Mutating a nanobody against a SiaC family protein

The starting design is a nanobody of 113 residues that sits against a mostly strand-built surface of its target, a SiaC family regulatory phosphoprotein domain-containing protein from an unclassified Sulfurovum. All structures and binding effects here are computed rather than measured, and they may be mistaken.

Target sequence: MTKLHIKATKSSPEILLDPTTHQHTLKGESYPENSLEFYREFFDWIDAYIDTLEDTQEVIFNIELIYFNSSSSKVLMDLFDIFDDACEEGKSIAVNWIYNEDNDAILEYGEEFAEDYENLKFNFVVI

Starting nanobody: DVQLQASGGGSVQAGGSLRLSCVASQNISSFIGMGWYRQVPGSQRERVALILSGSTYYAGSVEGRFTISRDNAKNSIYLQMNNLKPEDSAVYYCRASNRTGYWGQGTQVTVSS

Computed backbone of the complex, before any changes:
């Protein structure tokens, strides 16, 4: 597999997926006009990646979003469903939910996500 | 209780280099976030460089000039600052974080033109 790098725009996050380091990043803001279209390549990559992933390989997904809309919230739920299912099957995936001290709303969203998933570990990281 | 000790500040002419060090009282591998911040009097503290697990990030004003690194064996994080400019003059603070963020004591960097 090869690295996927999508540059941030005003309304969409930077996406960096690295199959050699197993450390991945979503960073910025997410309110694209068509979330299905924007995230299609992202999910295609994720599905292929998990199919190749060894159970013992530690995977870190860094999420540093300062804003996201309701359609992007659905994207995150779909992503975390995939990760949680993979963890139930023995994969070692964790989410670092990164938030600024003065952005309580982002922290609260992360806490709400974490409550929905039994197998996927969330780490909360203040910056 | 985590203690961070920052050092390596000083005075340097523009174009010069400095290396900041931050030694932790606990194993730094237990922190997901590690970073350097800076502050001039009367302004908000600015994030300069950050390590999140294995990824590094830089403020645009320092990208290409500053490098953050860590050495788990020495329980330390570093900031290599090259091609320093007068606007880099500030008190620099290291930070280590999970849900709780810990700050080091500041170290003064002064860059003269």
């Amino acid at each position: 597999m090869t690295k996927l790098h999508i540059k941030a725009t005003k309304s969409s996050p930077e996406i960096l997926l690295d199959p050699t380091t197993h450390q991945h990043t979503l960073k910025g803001e997410s309110y694209p006009e068509n979330s299905l279209e924007f995230y299609r390549e992202f999910f295609d990559w994720i599905d292929a990646y998990i199919d190749t992933l060894e159970d013992t390989q530690e995977v870190i997904f860094n999420i540093e979003l300062i804003y996201f809309n309701s359609s992007s919230s659905k994207v995150l739920m779909d992503l975390f469903d995939i990760f949680d299912d993979a963890c139930e099957e023995g994969k070692s995936i964790a989410v670092n939910w990164i938030y600024n001290e003065d952005n309580d709303a982002i922290l609260e969203y992360g806490e709400e996500f974490a409550e929905d998933y039994e197998n996927l570990k969330f780490n909360f990281v203040v910056i | 209780d985590v203690q961070l000790q920052a050092s390596g500040g000083g005075s340097v002419q523009a174009g010069g280099s400095l290396r900041l060090s931050c030694v932790a009282s606990q194993n730094i591998s237990s922190f997901i976030g590690m970073g350097w911040y800076r502050q001039v009097p009367g302004s908000q503290r600015e994030r300069v460089a950050l390590i999140l697990s294995g990824s590094t990030y830089y403020a645009g004003s320092v990208e290409g000039r500053f490098t953050i690194s860590r050495d788990n064996a020495k329980n330390s994080i570093y900031l290599q600052m090259n091609n320093l400019k007068p606007e880099d003059s500030a008190v620099y603070y290291c930070r280590a974080s999970n849900r709780t963020g810990y700050w080091g004591q500041g170290t003064q960097v002064t860059v003269s033109s």

Residues are numbered sequentially along each chain, without an antibody numbering scheme. The nanobody's CDR3 runs alongside the target's final strand, making backbone hydrogen bonds with Phe124 and Val126, and forms salt bridges with the target's Glu101 and Glu111. CDR2 lies across the sheet, meeting target residues Gln23, Thr25, Lys27, Asn96, Ile98 and Ile127. CDR1 contributes Ile32, while the framework's Arg47 pairs with the target's Glu64. Each variant adds one mutation to the running best, initially this design.

The first variant is Ile32Pro in CDR1, where the isoleucine rests against the target's Asn96, Asn123 and Val125. It is predicted to bind worse. Proline keeps only the Val125 contact, although the nanobody's Arg99 now leans on target Phe124. The compact ring probably cannot cover the patch that isoleucine spans.

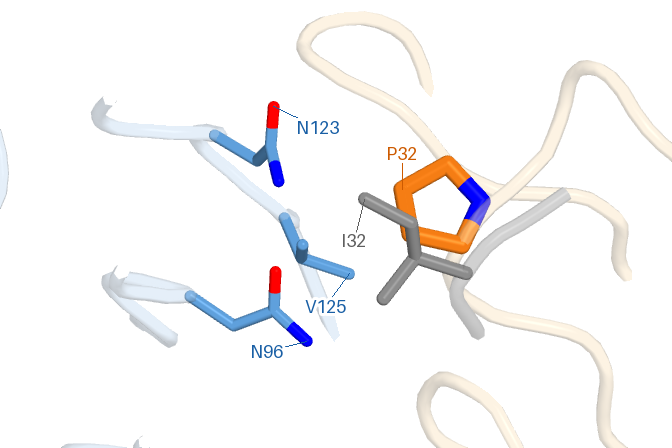
Ile32Pro beside target Asn96, Asn123 and Val125, with the old side chain in gray, the new one in orange and target residues in blue. Only one of the repeated predictions is pictured each time, with dashes for its possible hydrogen bonds; the text counts only contacts that most of the models share.

Ile32Phe puts an aromatic ring in place of the same isoleucine, against the same target patch. Predicted affinity falls sharply. The calculation finds no reliable way to seat the nanobody, so there are no new contacts to read, but the ring may be too bulky for this spot.

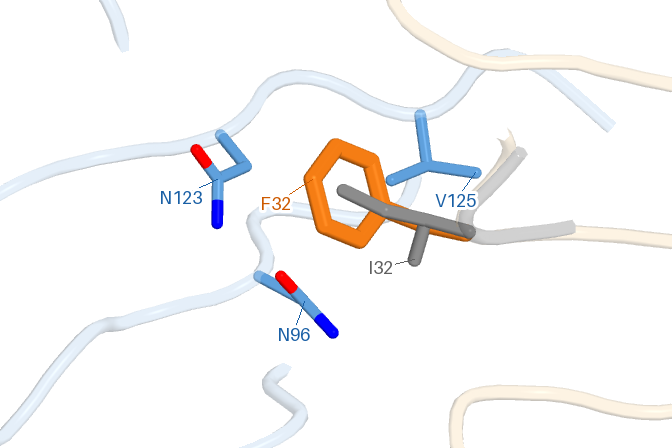
Ile32Phe with target Asn96, Asn123 and Val125.

In CDR3, Ser97 nestles against the target's Val126 and hydrogen bonds to its backbone. Ser97Leu comes out far behind in the prediction. Its placement on the target is uncertain. Leucine has no hydroxyl to offer the backbone, and its extra bulk could push the neighboring strands apart.

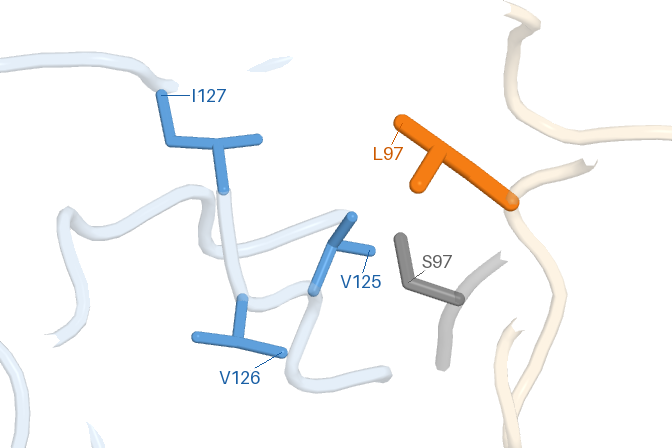
Ser97Leu with target Val125, Val126 and Ile127.

Tyr57Arg changes a CDR2 tyrosine that lies against the target's Thr25 and Lys27 and hydrogen bonds to Thr25. The variant is strongly disfavored by the calculation. No dependable binding arrangement emerges. One plausible cause is repulsion, since arginine brings a positive charge close to that of Lys27.

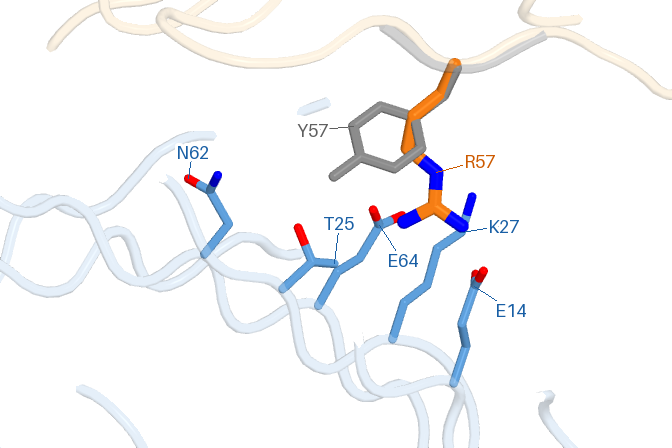
Tyr57Arg, laid onto the earlier design's pose, with target Glu14, Thr25, Lys27, Asn62 and Glu64.

Arg95Lys alters the CDR3 residue that forms a salt bridge with the target's Glu101. It scores below the running best. The lysine loses the bridge and only grazes target Val126 and Ile127, while the nanobody's Arg99 gains contact with Phe124. Positive charge alone seems insufficient, perhaps because the bridge needs arginine's longer reach and broad, planar tip.

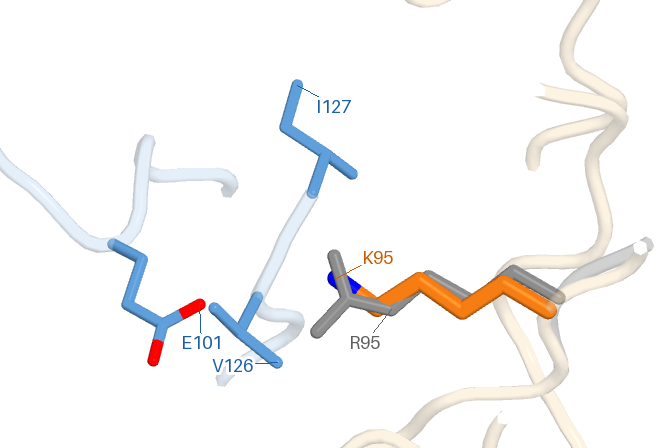
Arg95Lys with target Glu101, Val126 and Ile127.

Leu52Tyr replaces a CDR2 leucine whose partner on the target is Ile98. This variant is predicted to bind better and becomes the running best. Tyrosine keeps the Ile98 contact and also lies against the target's Glu64, making a hydrogen bond to it. Elsewhere, the nanobody's Arg99 gains contact with Phe124, and its Tyr57 loses the bond to Thr25. A nonpolar ring with a polar tip appears to suit a surface where a hydrophobic residue sits near an acid.

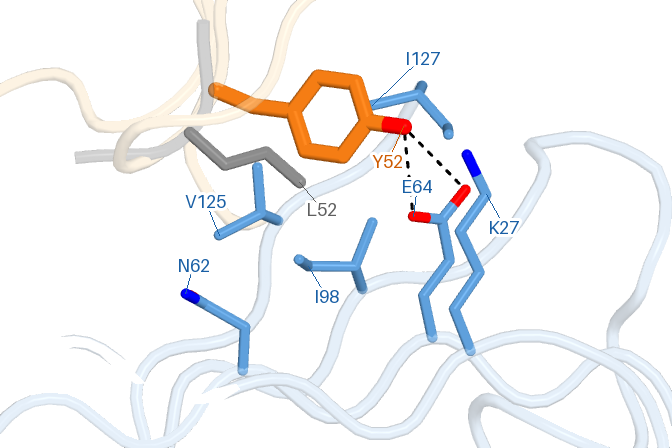
Leu52Tyr with target Lys27, Asn62, Glu64, Ile98, Val125 and Ile127.

Tyr57Gln returns to position 57, where the tyrosine now has no consistent contact with the target. Predicted affinity rises, and the mutation is carried forward alongside Tyr52. Glutamine rests against the target's Lys27 and hydrogen bonds to both Lys27 and Glu64, while the nanobody's Tyr52 gains contact with Asn62. A neutral amide can accept a bond from lysine and donate one to glutamate, which likely lets it fit between opposite charges without the repulsion suspected for arginine.

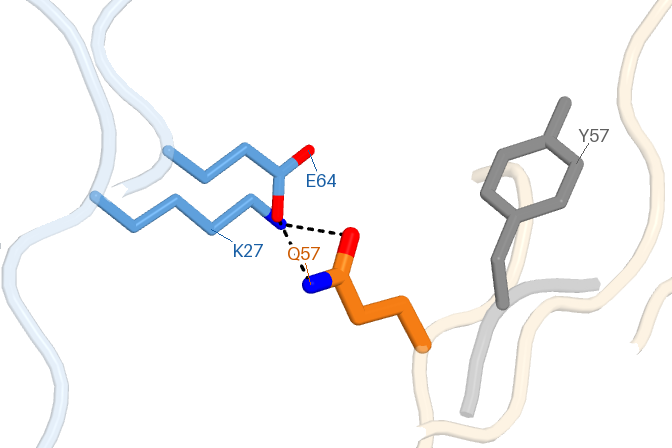
Tyr57Gln with target Lys27 and Glu64.

Ile32Leu swaps the CDR1 isoleucine, still touching target Asn96, Asn123 and Val125, for its isomer. The variant scores far below the running best. Leucine holds on to Asn123 and Val125 but loses Asn96, a modest change for so large a drop. Taken with proline and phenylalanine, it suggests that isoleucine's particular shape, branched close to the backbone, matters more than hydrophobicity alone.

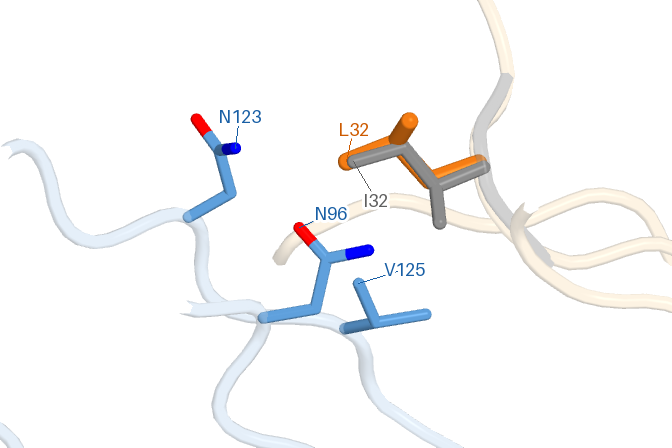
Ile32Leu with target Asn96, Asn123 and Val125.

Ser55Asn changes a CDR2 serine that began with a backbone hydrogen bond to the target's Gln23 but by now has no stable partner. It comes out ahead in the prediction and joins Tyr52 and Gln57 in the running best. The asparagine merely brushes target Thr25, and the nanobody's Ser53 settles against Gln23. These contacts do not clearly explain the gain, which may come from a small adjustment of the loop.

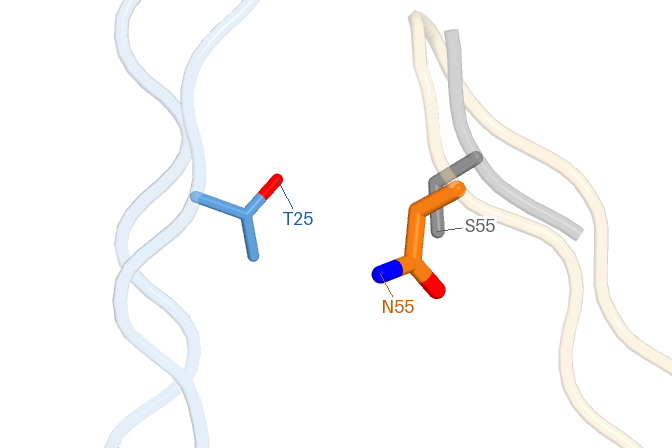
Ser55Asn with target Thr25.

Tyr52Gln replaces the ring that now covers the target's Asn62, Glu64 and Ile98 and hydrogen bonds to Glu64. It is predicted to bind much worse. Glutamine retains only Ile98, and nearby contacts shift. The nanobody's Leu50 leaves Ile127, while its Ser53 trades its Asn62 bond and its packing against Gln23 for a backbone bond to Gln23. Its Arg47 forms a salt bridge with Glu64 but also approaches the like-charged Lys27. The ring probably supports this whole region in a way a flexible polar chain cannot.

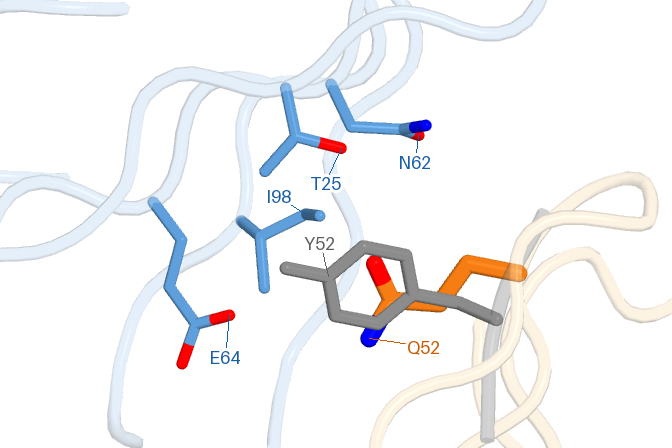
Tyr52Gln with target Thr25, Asn62, Glu64 and Ile98.

Arg99 in CDR3 forms a salt bridge with the target's Glu111, on a helix, and both leans on Phe124 and pairs with its backbone. With Arg99Trp, predicted affinity drops steeply. The model cannot place this nanobody with any certainty. Tryptophan gives up the charge and adds a large, rigid ring system, and either change could be responsible.

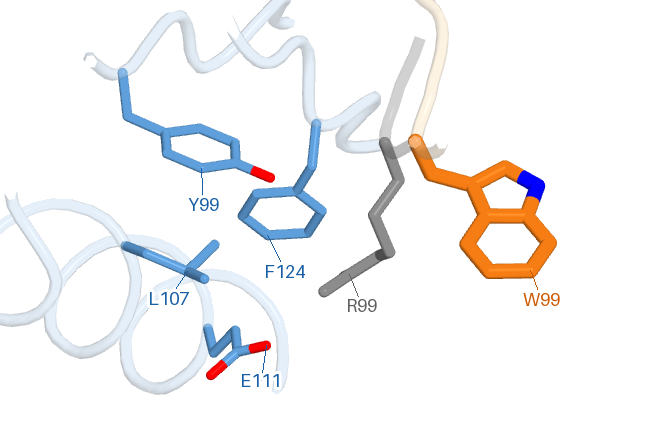
Arg99Trp, laid onto the earlier design's pose, with target Tyr99, Leu107, Glu111 and Phe124.

Arg99Phe tries a smaller ring in place of the same arginine, between target Glu111 and Phe124. It too comes out far behind in the prediction. Again the complex has no trustworthy arrangement. Phenylalanine might suit the nonpolar neighbors, but it offers Glu111 neither a charge nor a hydrogen bond.

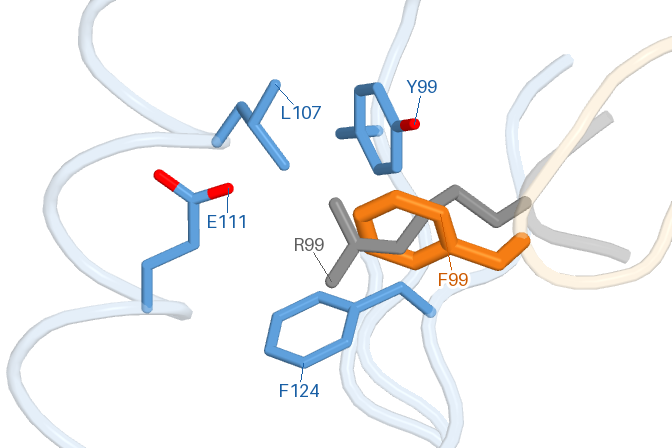
Arg99Phe with target Tyr99, Leu107, Glu111 and Phe124.

Gly54Asn adds a side chain to a CDR2 glycine whose backbone hydrogen bonds to the target's Gln23. The variant scores about level with the running best, which stays as it is. Asparagine preserves that bond and adds one to target Thr21, while the nanobody's Ser53 now bonds to Asn62 through its side chain instead of its backbone. The added bond may be worth little because water could satisfy the same groups.

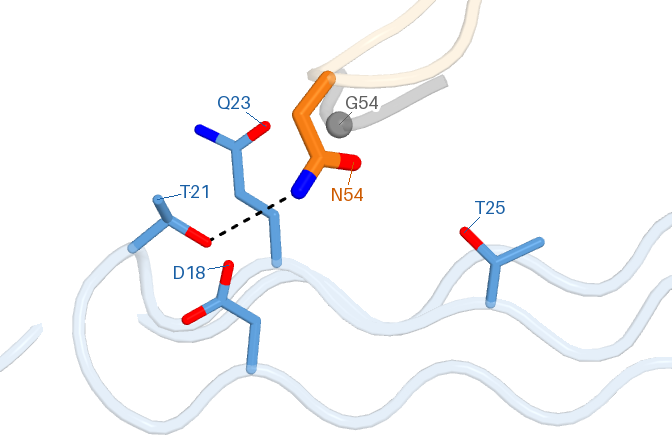
Gly54Asn with target Asp18, Thr21, Gln23 and Thr25.

Gly101Asn changes a glycine in the nanobody's CDR3 that has only glancing contact with the target's Val126. The calculation disfavors it heavily. No binding arrangement can be trusted, and so faint an original contact does not explain the loss. Glycine may permit a backbone shape or a close approach that a side chain prevents.

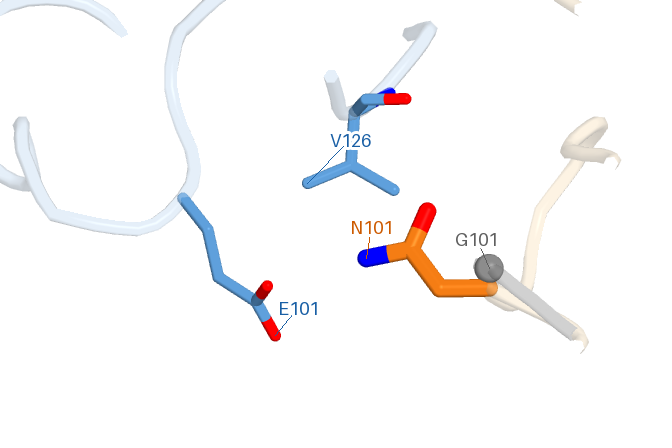
The nanobody's Gly101Asn, laid onto the earlier design's pose, with target Glu101 and Val126.

Arg99Tyr puts a hydroxyl-bearing ring in place of the arginine that engages target Glu111 and Phe124. It is predicted to bind far worse. The new tyrosine keeps the Phe124 contacts, hydrogen bonds to Glu111 and makes a bond from its backbone to the target's own Tyr99. Meanwhile the nanobody's Ser53 exchanges its Gln23 and Asn62 contacts for a bond to Asn96. All the aromatic replacements lose the salt bridge, and a neutral hydrogen bond seems a poor substitute, though ring shape may also contribute.

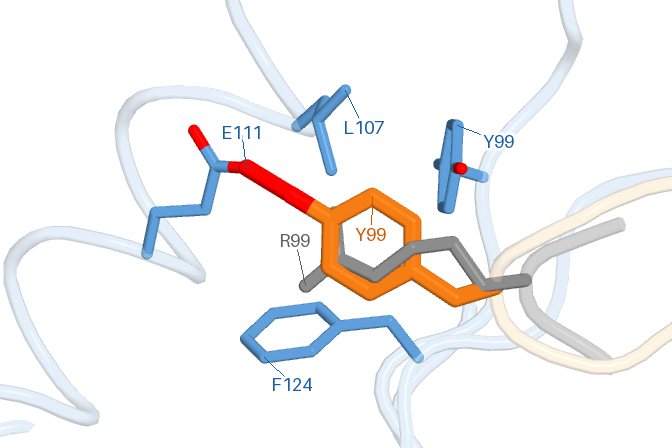
The nanobody's Arg99Tyr with target Tyr99, Leu107, Glu111 and Phe124.

Asn98Ser shortens a CDR3 residue that meets the target's Val126 through a backbone-to-backbone hydrogen bond. Predicted affinity falls a long way. Serine keeps the bond, and the only contact lost is between the nanobody's Ser53 and target Gln23, so the contacts leave the result unexplained. The asparagine side chain may help hold CDR3 in shape.

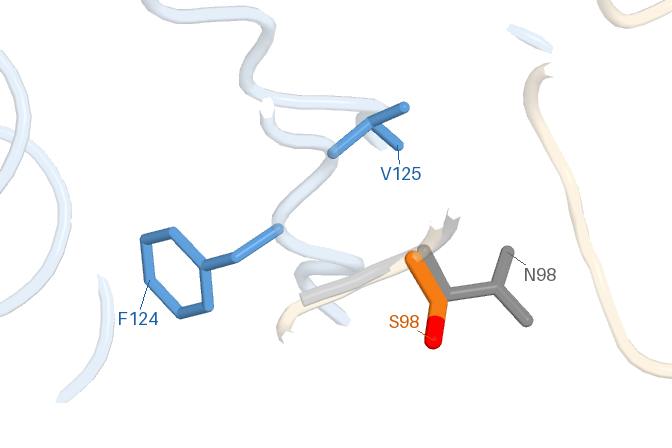
Asn98Ser with target Phe124 and Val125.

Arg95Tyr replaces the arginine that bridges to the target's Glu101 and now also hydrogen bonds to the backbone of Ile127. The variant scores well below the running best. Its position on the target is left unresolved. Together with the lysine result, this suggests that the site calls for both arginine's charge and its geometry.

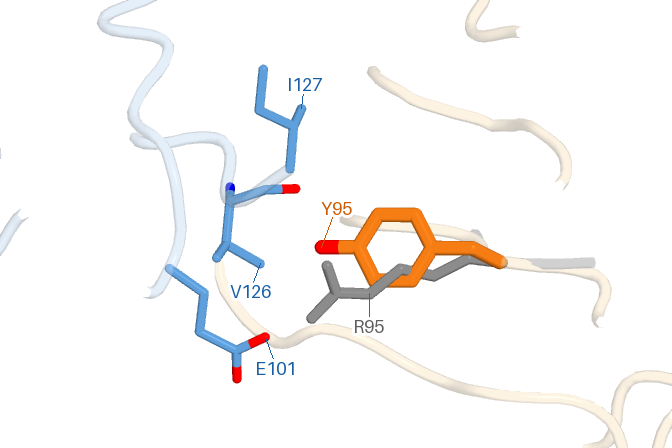
Arg95Tyr, laid onto the earlier design's pose, with target Glu101, Val126 and Ile127.

Gln57Leu changes the CDR2 glutamine that, in the running best, lies against target Lys27 and hydrogen bonds to Glu64. It is predicted to bind much worse. The calculation yields no convincing complex. Leucine is similar in size but has no polar group, so it would probably screen these charges from water without compensating them.

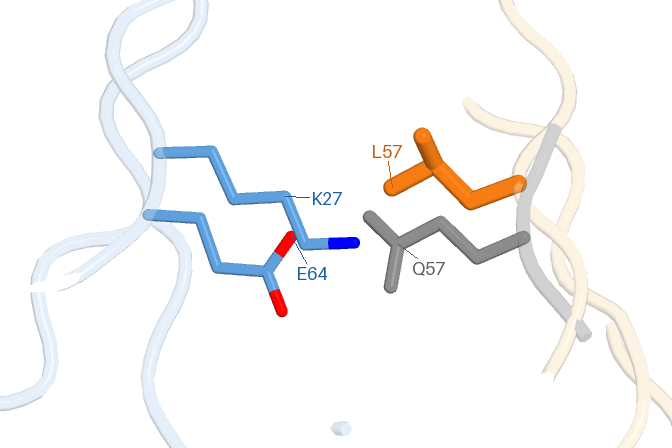
Gln57Leu with target Lys27 and Glu64.

Gly54Ala adds a methyl group to the CDR2 glycine whose backbone bonds to target Gln23. Predicted affinity is essentially unchanged, and the mutation is not carried forward. The Gln23 bond survives, and the nanobody's Ser53 again switches from backbone to side chain in bonding to Asn62. As with asparagine, the position seems tolerant because its backbone does the work.

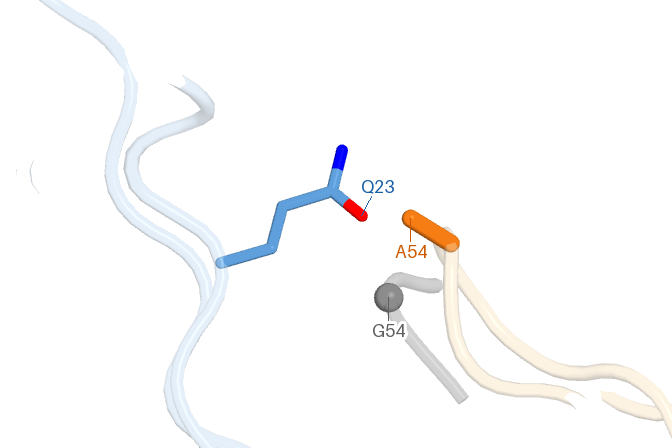
Gly54Ala with target Gln23.

The overall best design carries Leu52Tyr, Tyr57Gln and Ser55Asn, all in CDR2. It is predicted to bind far better than the starting design, and its interface is modelled with confidence.

Final nanobody: DVQLQASGGGSVQAGGSLRLSCVASQNISSFIGMGWYRQVPGSQRERVALIYSGNTQYAGSVEGRFTISRDNAKNSIYLQMNNLKPEDSAVYYCRASNRTGYWGQGTQVTVSS

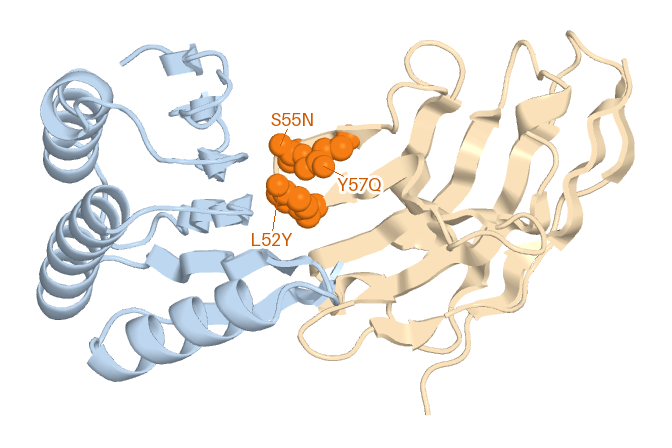
The whole final complex, with the target in pale blue, the nanobody in pale orange and the side chains that differ from the start as orange spheres.

Against this target, the predictions favor a CDR3 that pairs with the backbone of the target's Phe124 and Val126, with arginines at nanobody positions 95 and 99 to meet Glu101 and Glu111. They also favor keeping the nanobody's small Ser97 and Gly101, and its Asn98, although the reasons for the latter two are unclear. In CDR1, isoleucine at 32 is preferred over the target's Asn96, Asn123 and Val125. The nanobody's Arg47 and Leu50 both lie against target Ile127, but neither was varied.

In CDR2, the calculations favor tyrosine at 52, spanning the target's Asn62, Glu64 and Ile98, and a neutral, polar glutamine at 57 beside Lys27 and Glu64. Asparagine is preferred to serine at 55, while 54 accepts glycine, alanine or asparagine about equally. The changes to avoid, by these predictions, are aromatic or lysine replacements of the CDR3 arginines where tried, added bulk at 97 or 101, glutamine at 52, and arginine or leucine at 57. Even conservative swaps, such as leucine at 32 or serine at 98, carry a large predicted cost.